# Minibinder variants against the carrier domain of fusarin C synthetase

Target, the carrier domain of fusarin C synthetase from Gibberella fujikuroi: KPLTETQERLKLGWLKALPFIDAAIGPDTDFFSAGGNSLRIVSLREYITREFGVTVSVFDLFQASTLGEMAAKIDGST

Starting design, a minibinder of 75 residues: SEEEAREKAKKQVERYVDFLAELIDMLGKRPGMKETAKKAAERLKKIMEIAKGDYKEALKYAKELIATLRDIYEQ

Here is the predicted structure of the unmutated complex.
């Protein structure tokens, strides 16, 4: 299943936040299962602010932690 | 299986505890929040003790503490 534009752009942020990731990242991939942690959530939020120009809380990113879920939060904030 | 469910619950509790610890540390650095952060830290310690015996119960209290901290941070 192809990624949406938001998911593709978000995936680039995931790759920056998760420097040792070796697995394919899809819409159902969970940030924490891919090696994320609370500090990397903060880095990812900074990327989201710069890349998308929207504010998404760290609480939302923690709770909506798959690529698809995060992308939906970003889209809902646009 | 029951073992898979317990391991999933354990990982989820660990994620919540890690996130809570970071949130509490940052809260304690905000002006006027030191006592509030200390009380949150005491709740987190109790959650960690509960987790030694029951991950599902610990997760319940961890989610409640997350909600409390979200309210504080977003007001």
């Amino acid at each position: 299943k192809p990624l949406t534009e938001t998911q593709e752009r978000l995936k680039l942020g995931w790759l920056k936040a998760l420097p040792f990731i070796d697995a394919a990242i899809g819409p159902d991939t969970d940030f924490f299962s891919a090696g994320g942690n609370s500090l990397r959530i903060v880095s990812l939020r900074e990327y989201i602010t710069r890349e998308f120009g929207v504010t998404v809380s760290v609480f939302d990113l923690f709770q909506a932690s798959t690529l698809g879920e995060m992308a939906a939060k970003i889209d809902g904030s646009t | 299986s029951e073992e898979e469910a317990r391991e999933k619950a354990k990982k989820q509790v660990e994620r919540y505890v890690d996130f809570l610890a970071e949130l509490i540390d940052m809260l304690g650095k905000r002006p006027g929040m030191k006592e509030t952060a200390k009380k949150a830290a005491e709740r987190l310690k109790k959650i960690m003790e509960i987790a030694k015996g029951d991950y599902k119960e610990a997760l319940k209290y961890a989610k409640e503490l997350i909600a409390t901290l979200r309210d504080i941070y977003e007001q």

The site on the target included a hydrophobic patch formed by Phe32, Val58, Phe59 and Phe62, along with acidic Asp30 and Asp60 and polar Ser33 and Ser38. All structures and outcomes described here were computed, and none was measured at the bench.

The starting binder met this site with helices 1 and 3. On helix 1, Arg15 paired with target Asp30, Tyr16, Phe19 and Leu23 lay against the hydrophobic patch, and Asp18 and Glu22 faced target Ser38. On helix 3, Ile66, Arg70 and Tyr73 gathered around target Phe59, with Arg70 also reaching target Asp60. Each step was made on, and compared with, the current lead, meaning the best design up to that point.

## 1. Arg70 to Asn

Binder Arg70, on helix 3, rested against target Phe59 and formed a salt bridge with target Asp60. Changing it to Asn brought a large predicted loss, and the variant could not be placed reliably on the target. Asn is short and neutral, so it probably supplied neither the charge to pair with Asp60 nor the length to lie along the aromatic ring.

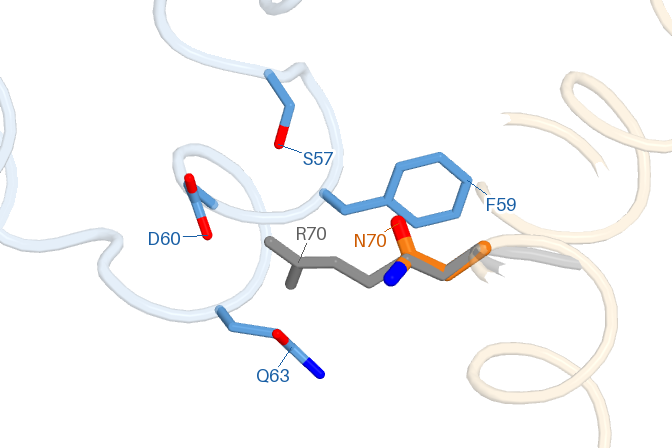
Arg70 to Asn, overlaid on the earlier design's pose, with the old side chain in gray, the new one in orange and target Ser57, Phe59, Asp60 and Gln63 in blue. Only one of the repeated predictions is pictured each time, with dashes for its possible hydrogen bonds; the text counts only contacts that most of the models share.

## 2. Asp18 to His, Glu22 to Thr and Arg70 to Tyr

On binder helix 1, Asp18 had hydrogen-bonded to target Ser38 and Glu22 had leaned on the same serine, while Arg70 engaged target Phe59 and Asp60. The predicted loss from replacing all three was large. No trustworthy pose emerged. Removing hydrogen bonds and a salt bridge at once may have been too costly, although the share of each mutation was unknown.

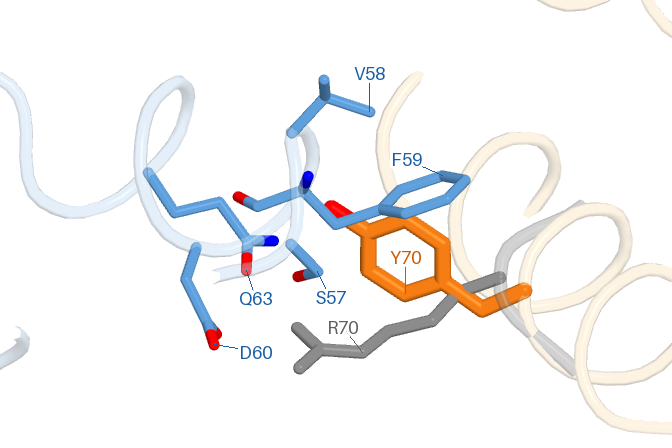
Arg70 to Tyr, overlaid on the earlier pose, with target Ser57, Val58, Phe59, Asp60 and Gln63.

## 3. Tyr16 to Lys

Binder Tyr16 sat on helix 1 against target Phe62. Lys in its place gave a large predicted loss and left the binding mode uncertain. A flexible, charged side chain was probably a poor substitute for a broad ring beside the target's phenylalanine.

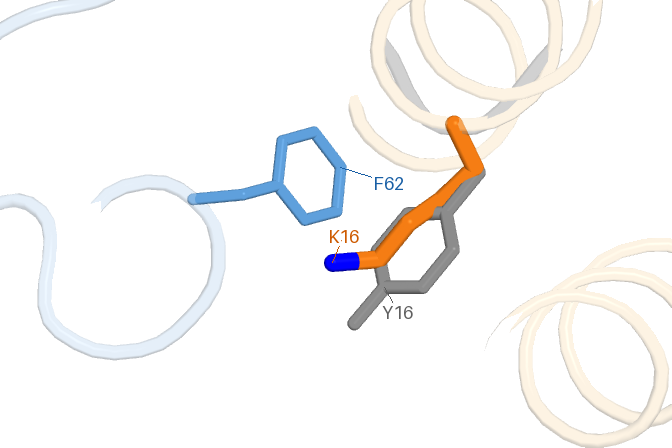
Tyr16 to Lys, overlaid on the earlier pose, beside target Phe62.

## 4. Arg15 to Trp

Arg15, on binder helix 1, formed a salt bridge with target Asp30, hydrogen-bonded to target Ser33 and lay across target Phe32 and Phe62. With Trp there, the result was a large predicted loss, and the complex had no dependable arrangement. Trp can pack well on aromatic rings, but it lacks a charge for Asp30, and its rigid bulk may not have fitted.

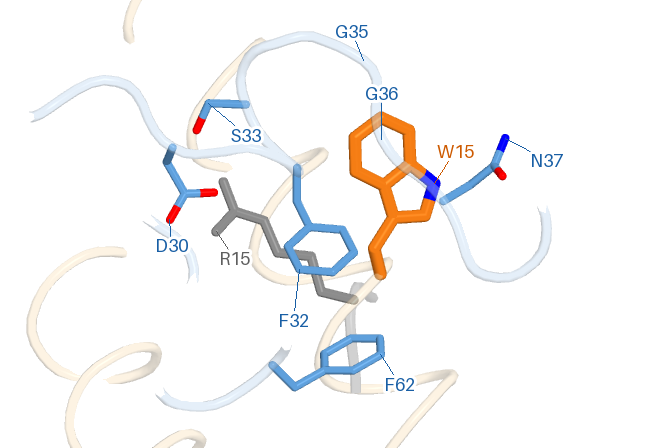
Arg15 to Trp among target residues including Asp30, Phe32, Ser33 and Phe62.

## 5. Ile66 to Leu

Binder Ile66, on helix 3, touched target Phe59. Exchanging it for its isomer Leu produced a predicted gain, and this variant became the current lead.

Leu66 kept the Phe59 contact and also reached target Phe62 and Gln63. Since size and hydrophobicity hardly changed, shape was the likely cause: Leu branches one carbon farther from the backbone, which could spread its methyl groups over more of the patch. It also tends to suit a helix better than Ile does.

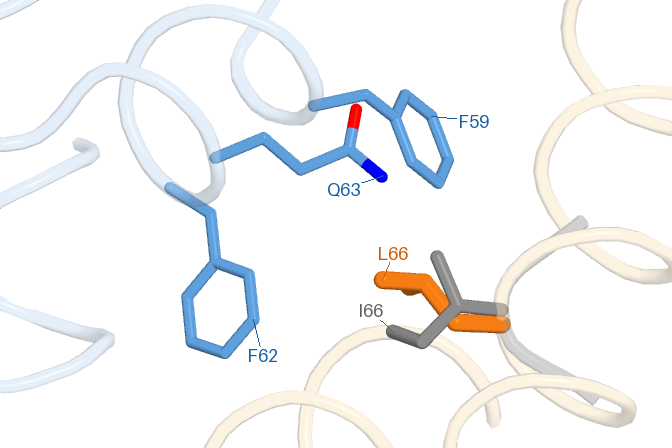
Ile66 to Leu with target Phe59, Phe62 and Gln63.

## 6. Val13 to Ile, Ala41 to Lys and Tyr73 to Ile

Binder Val13 on helix 1 and Ala41 on helix 2 had no persistent contact with the target, whereas Tyr73 on helix 3 lay against target Phe59. The three mutations together left the prediction essentially unchanged and were not carried forward.

Ile13 and Lys41 stayed out of the interface, Ile73 still touched Phe59, and binder Glu74 now packed on that ring too. Position 73 thus appeared to accept a nonaromatic hydrophobic side chain, at least in this combination.

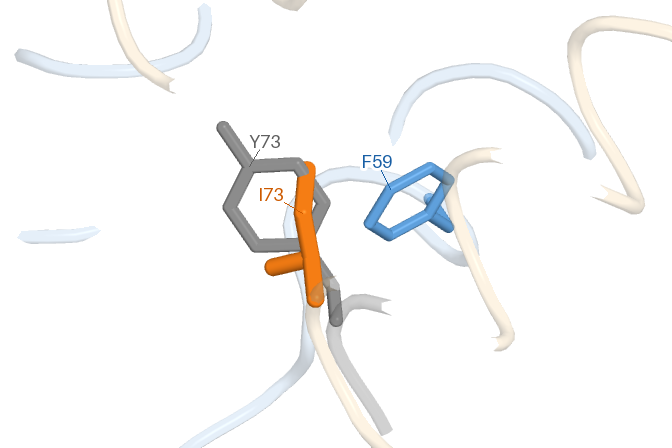
Tyr73 to Ile beside target Phe59.

## 7. Arg15 to Gln

In the current lead, binder Arg15 still joined target Asp30, Phe32, Ser33 and Phe62. A large predicted loss followed its mutation to Gln, with no reliable placement of the binder. Gln can donate hydrogen bonds but is shorter and uncharged. Taken with Trp in step 4, this suggested that the position needed arginine's combination of reach and positive charge.

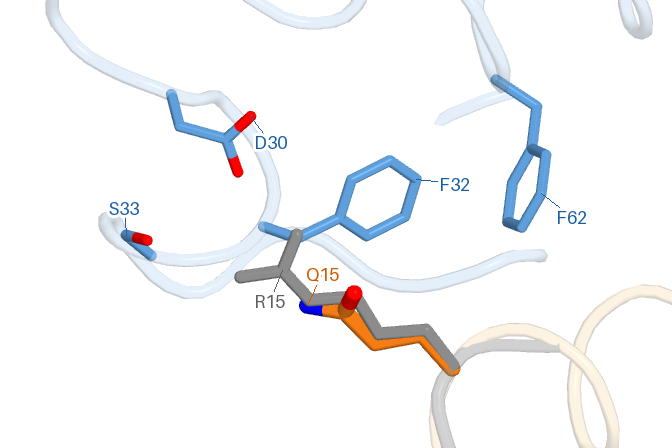
Arg15 to Gln, overlaid on the earlier pose, with target Asp30, Phe32, Ser33 and Phe62.

## 8. Asp18 to Met

Binder Asp18 hydrogen-bonded to both the backbone and the side chain of target Ser38. Putting Met there led to a predicted loss.

Met18 made no lasting target contact. Binder Glu22 picked up a hydrogen bond to Ser38, while binder Phe19 lost its packing on target Phe59. A thioether is a much poorer acceptor than a carboxylate, and losing that anchor may have let helix 1 shift.

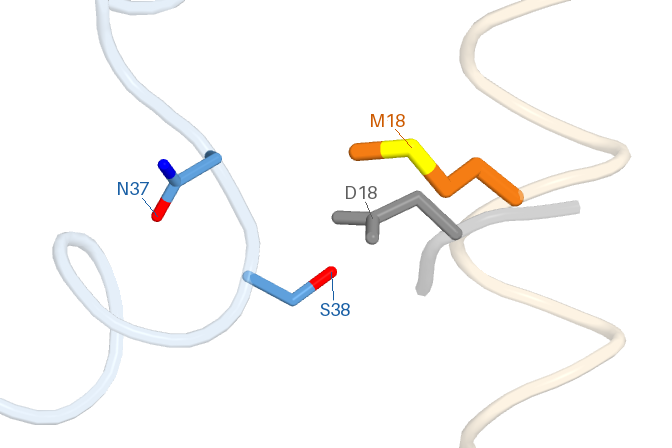
Asp18 to Met near target Asn37 and Ser38.

## 9. Tyr16 to Leu, Glu22 to Ile and Glu74 to Phe

Binder Tyr16 had contacted target Phe62, Glu22 had contacted target Ser38, and Glu74 on helix 3 had only grazed target Ser57 and Phe59. This combination came out as a large predicted loss. Its pose was too uncertain to read contacts from. Removal of the Tyr16 ring was a plausible contributor, given step 3, but the three effects could not be separated.

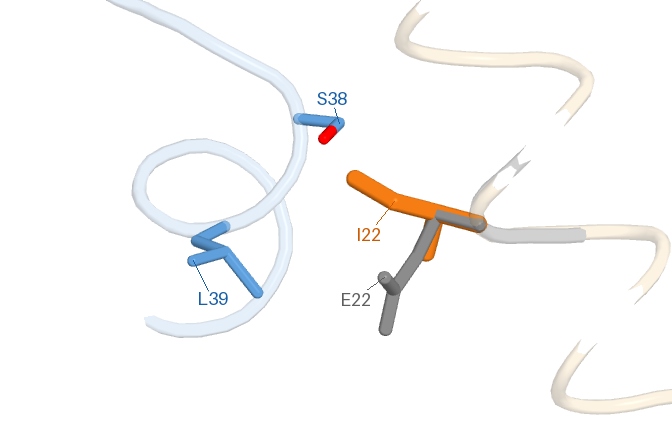
Glu22 to Ile, overlaid on the earlier pose, with target Ser38 and Leu39.

## 10. Glu22 to Leu

Binder Glu22 rested on target Ser38 without forming a salt bridge to the target. Its mutation to Leu yielded a large predicted gain, and the current lead now carried Leu22 and Leu66.

Leu22 remained against Ser38 and added packing on target Leu39. The likely explanation was that a charge, costly to shield from water, gave way to a nonpolar side chain that could cover the target's leucine. The loss in step 9, which included Ile here, had therefore been a poor guide to hydrophobic residues at this position.

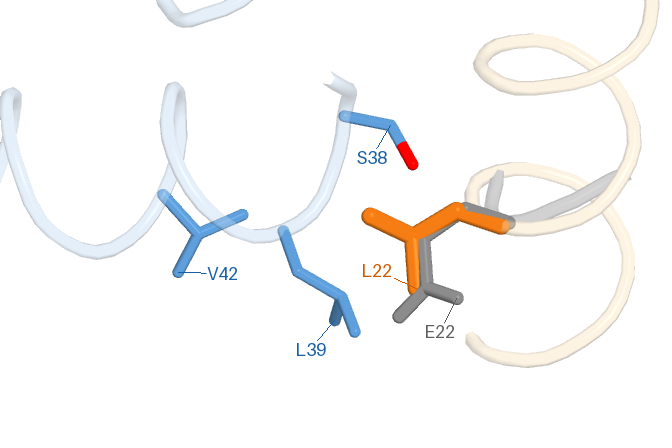
Glu22 to Leu with target Ser38, Leu39 and Val42.

## 11. Leu23 to Met, Asp25 to Lys and Asp71 to Arg

On the binder, Leu23 of helix 1 touched target Phe59, while Asp25 on the same helix and Asp71 on helix 3 had no regular partner on the target. The set registered a predicted gain, and all three mutations entered the current lead.

Met23 reached target Val58 as well as Phe59, and binder Leu69 came into contact with Phe59. Lys25 and Arg71 remained outside the interface. The longer, more flexible Met may have fitted the patch better, but the other mutations made the binder more positive, so none could be credited alone.

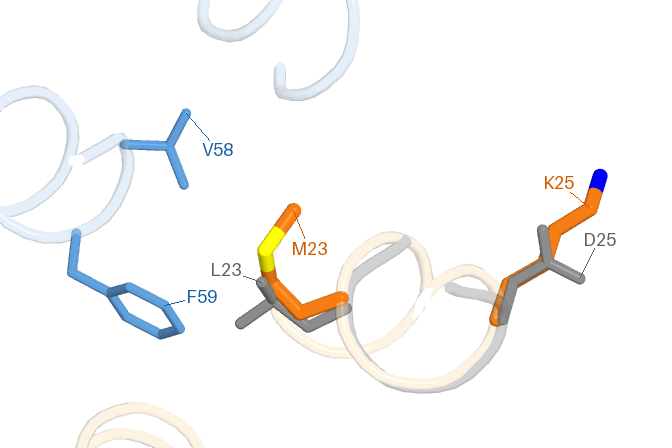
Leu23 to Met and Asp25 to Lys, with target Val58 and Phe59.

## 12. Tyr16 to Phe, Met23 to Val and Arg70 to Leu

Binder Tyr16 lay on target Phe62, and Met23 on target Val58 and Phe59. Arg70 by now hydrogen-bonded to target Gln63 in addition to engaging Phe59 and Asp60. Mutating the three caused a large predicted loss, and no convincing complex formed. Leu could not reproduce the polar interactions of Arg70, and Val may have been too short to replace Met23. Any effect of removing the tyrosine hydroxyl was obscured.

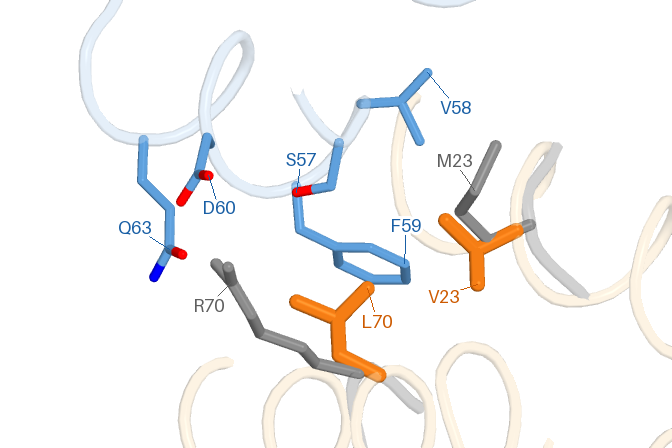
Arg70 to Leu and Met23 to Val, overlaid on the earlier pose, with target Ser57, Val58, Phe59, Asp60 and Gln63.

## 13. Phe19 to Asp, Leu22 to Ser and Arg70 to Lys

Binder Phe19 occupied the middle of the interface, against target Ser38, Val58, Phe59 and Phe62. Leu22 covered target Ser38 and Leu39, and Arg70 met target Phe59, Asp60 and Gln63. The outcome was a large predicted loss, with the binder's position unresolved. Asp and Ser probably stripped away hydrophobic packing, and Asp also directed a charge at a nonpolar surface. Whether Lys alone could stand in for Arg70 remained open.

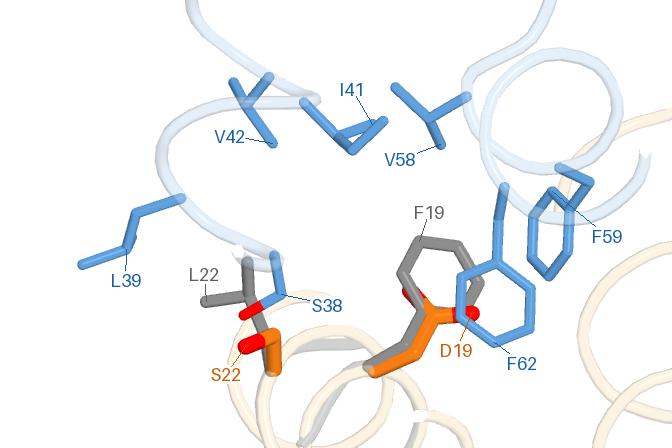
Phe19 to Asp and Leu22 to Ser, overlaid on the earlier pose, with target residues including Ser38, Leu39, Val58, Phe59 and Phe62.

## 14. Asp18 to Tyr

In the current lead, binder Asp18 hydrogen-bonded to target Ser38 through both its backbone and its side chain. Tyr at this position incurred a large predicted loss.

The new ring packed against Ser38, but the hydrogen bonds were gone. Together with Met in step 8, this implied that added bulk could not replace a compact acceptor matched to the serine's backbone and hydroxyl.

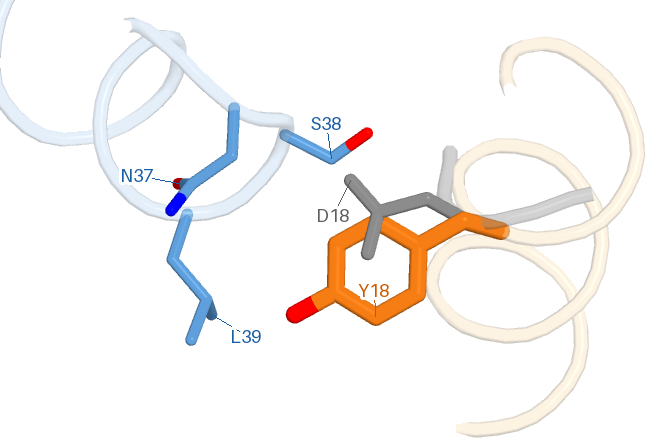
Asp18 to Tyr with target Asn37, Ser38 and Leu39.

## 15. Tyr16 to Phe, Phe19 to Tyr and Arg70 to Val

Binder Tyr16 and Phe19 shared target Phe62, with Phe19 also touching target Ser38, Val58 and Phe59, and Arg70 held target Phe59, Asp60 and Gln63. For the triple mutant, the predicted loss was large and the pose doubtful. A hydroxyl at position 19 may have been hard to bury, and Val70 could not form a salt bridge, but this step isolated neither effect.

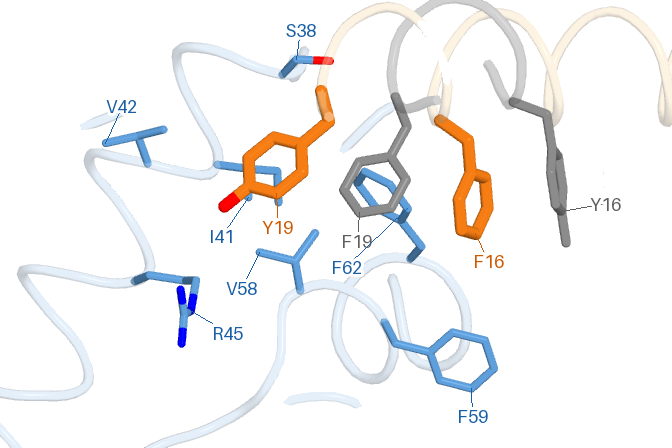
Phe19 to Tyr and Tyr16 to Phe, with target residues including Ser38, Val58, Phe59 and Phe62.

## 16. Arg70 to Val

Here binder Arg70, the partner of target Phe59, Asp60 and Gln63, was changed to Val on its own. That was enough for a large predicted loss.

Val70 still touched Phe59, but the salt bridge and hydrogen bond disappeared. Hydrophobic contact alone thus seemed insufficient, as a short polar side chain had been in step 1. This mutation could also have accounted for much of the loss in step 15.

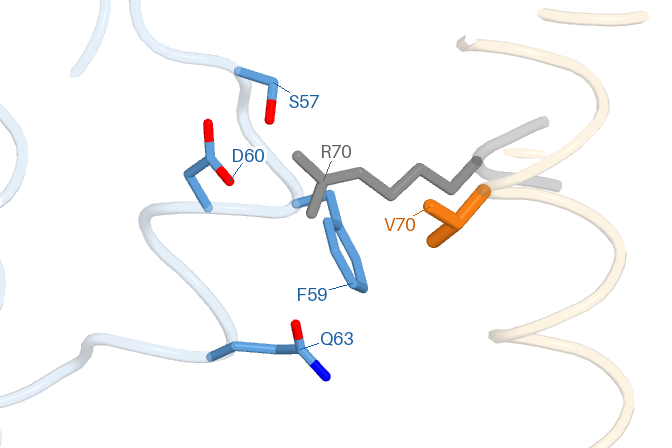
Arg70 to Val with target Ser57, Phe59, Asp60 and Gln63.

## 17. Tyr16 to Met, Phe19 to Tyr and Arg70 to Met

The binder's Tyr16 and Phe19 rings had covered the hydrophobic patch around target Phe62, and Arg70 had spanned target Phe59, Asp60 and Gln63. These mutations ended in a large predicted loss, without a credible binding geometry. Met70 offered much of arginine's length but no charge, which fitted the idea that the salt bridge mattered, although the changes at positions 16 and 19 may also have contributed.

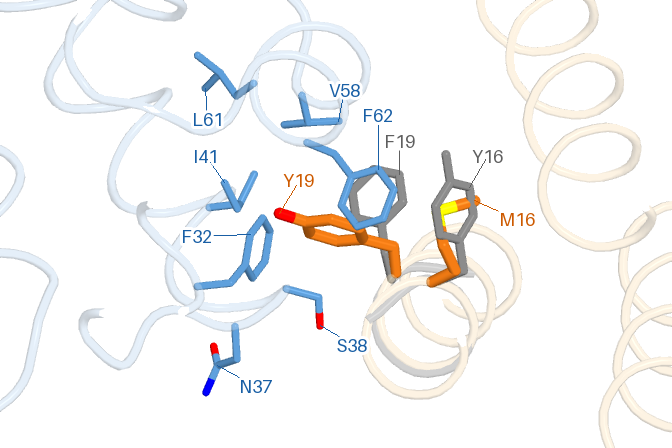
Phe19 to Tyr and Tyr16 to Met, overlaid on the earlier pose, with target residues including Phe32, Ser38, Val58 and Phe62.

## 18. Leu22 to Met

Binder Leu22 lay against target Ser38 and Leu39. With Met in its place the prediction held about level, so the current lead kept Leu.

Met22 preserved those contacts and extended to target Val42. The wider reach brought no evident benefit, perhaps because ordering a more flexible side chain offset it. Either residue appeared to suit this nonpolar spot.

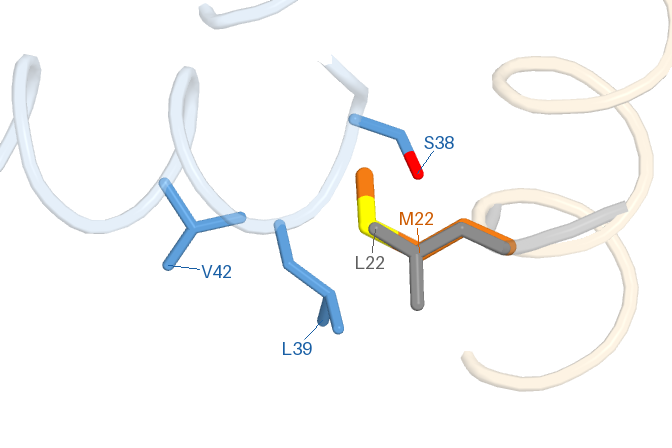
Leu22 to Met with target Ser38, Leu39 and Val42.

## 19. Arg30 to Ile

Binder Arg30 sat in a loop and had no sustained contact with the target. Mutation to Ile gave neither a predicted gain nor a loss of note, and it was not kept. Ile30 did not engage the target either, which probably explained why so different a side chain mattered so little.

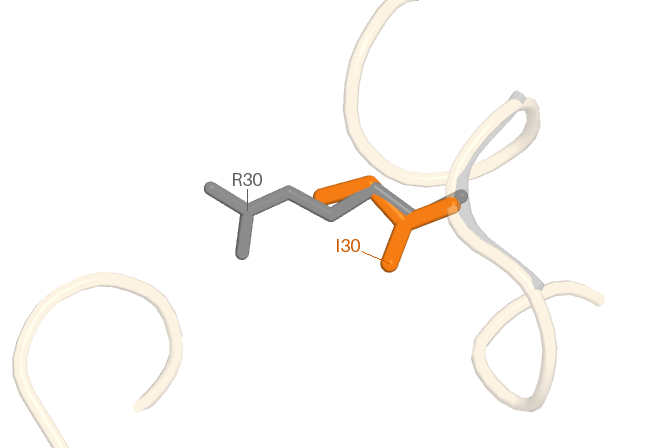
Arg30 to Ile on the binder, with no target residue near enough to be drawn.

## The final design and what the target favors

The best design overall was the lead from step 11: SEEEAREKAKKQVERYVDFLALMIKMLGKRPGMKETAKKAAERLKKIMEIAKGDYKEALKYAKELLATLRRIYEQ

It carried Glu22 to Leu, Leu23 to Met, Asp25 to Lys, Ile66 to Leu and Asp71 to Arg. Together these gave a large predicted gain over the start, with a confidently modelled interface.

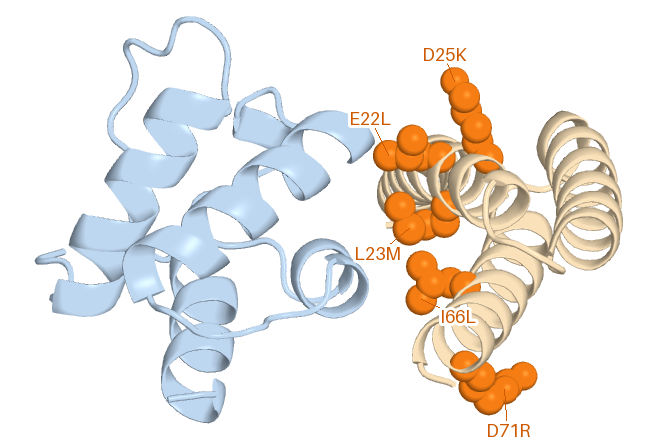
The whole final complex, with the target in pale blue, the binder in pale orange and the side chains that differ from the start as orange spheres.

The predictions favored a hydrophobic center covering target Val58, Phe59 and Phe62, supplied by binder Tyr16, Phe19, Met23, Leu66, Leu69 and Tyr73. Leu was preferred over Ile at position 66, and Leu or Met at position 22 extended the nonpolar surface to target Leu39. The evidence for Phe19 and Met23 was less direct, because those positions changed only alongside others, as was the evidence that position 73 tolerated Ile.

Around that center, the predictions favored specific polar anchors on the binder: Arg15 for target Asp30, Asp18 for target Ser38, and Arg70 for target Asp60 and Gln63, with both arginines also lying against aromatic rings. Every single mutation tried at these anchors was a predicted loss. On this evidence, a design should avoid trading them for neutral side chains, putting Lys in place of the ring at position 16, or leaving Glu at position 22, where a nonpolar side chain was predicted to serve much better.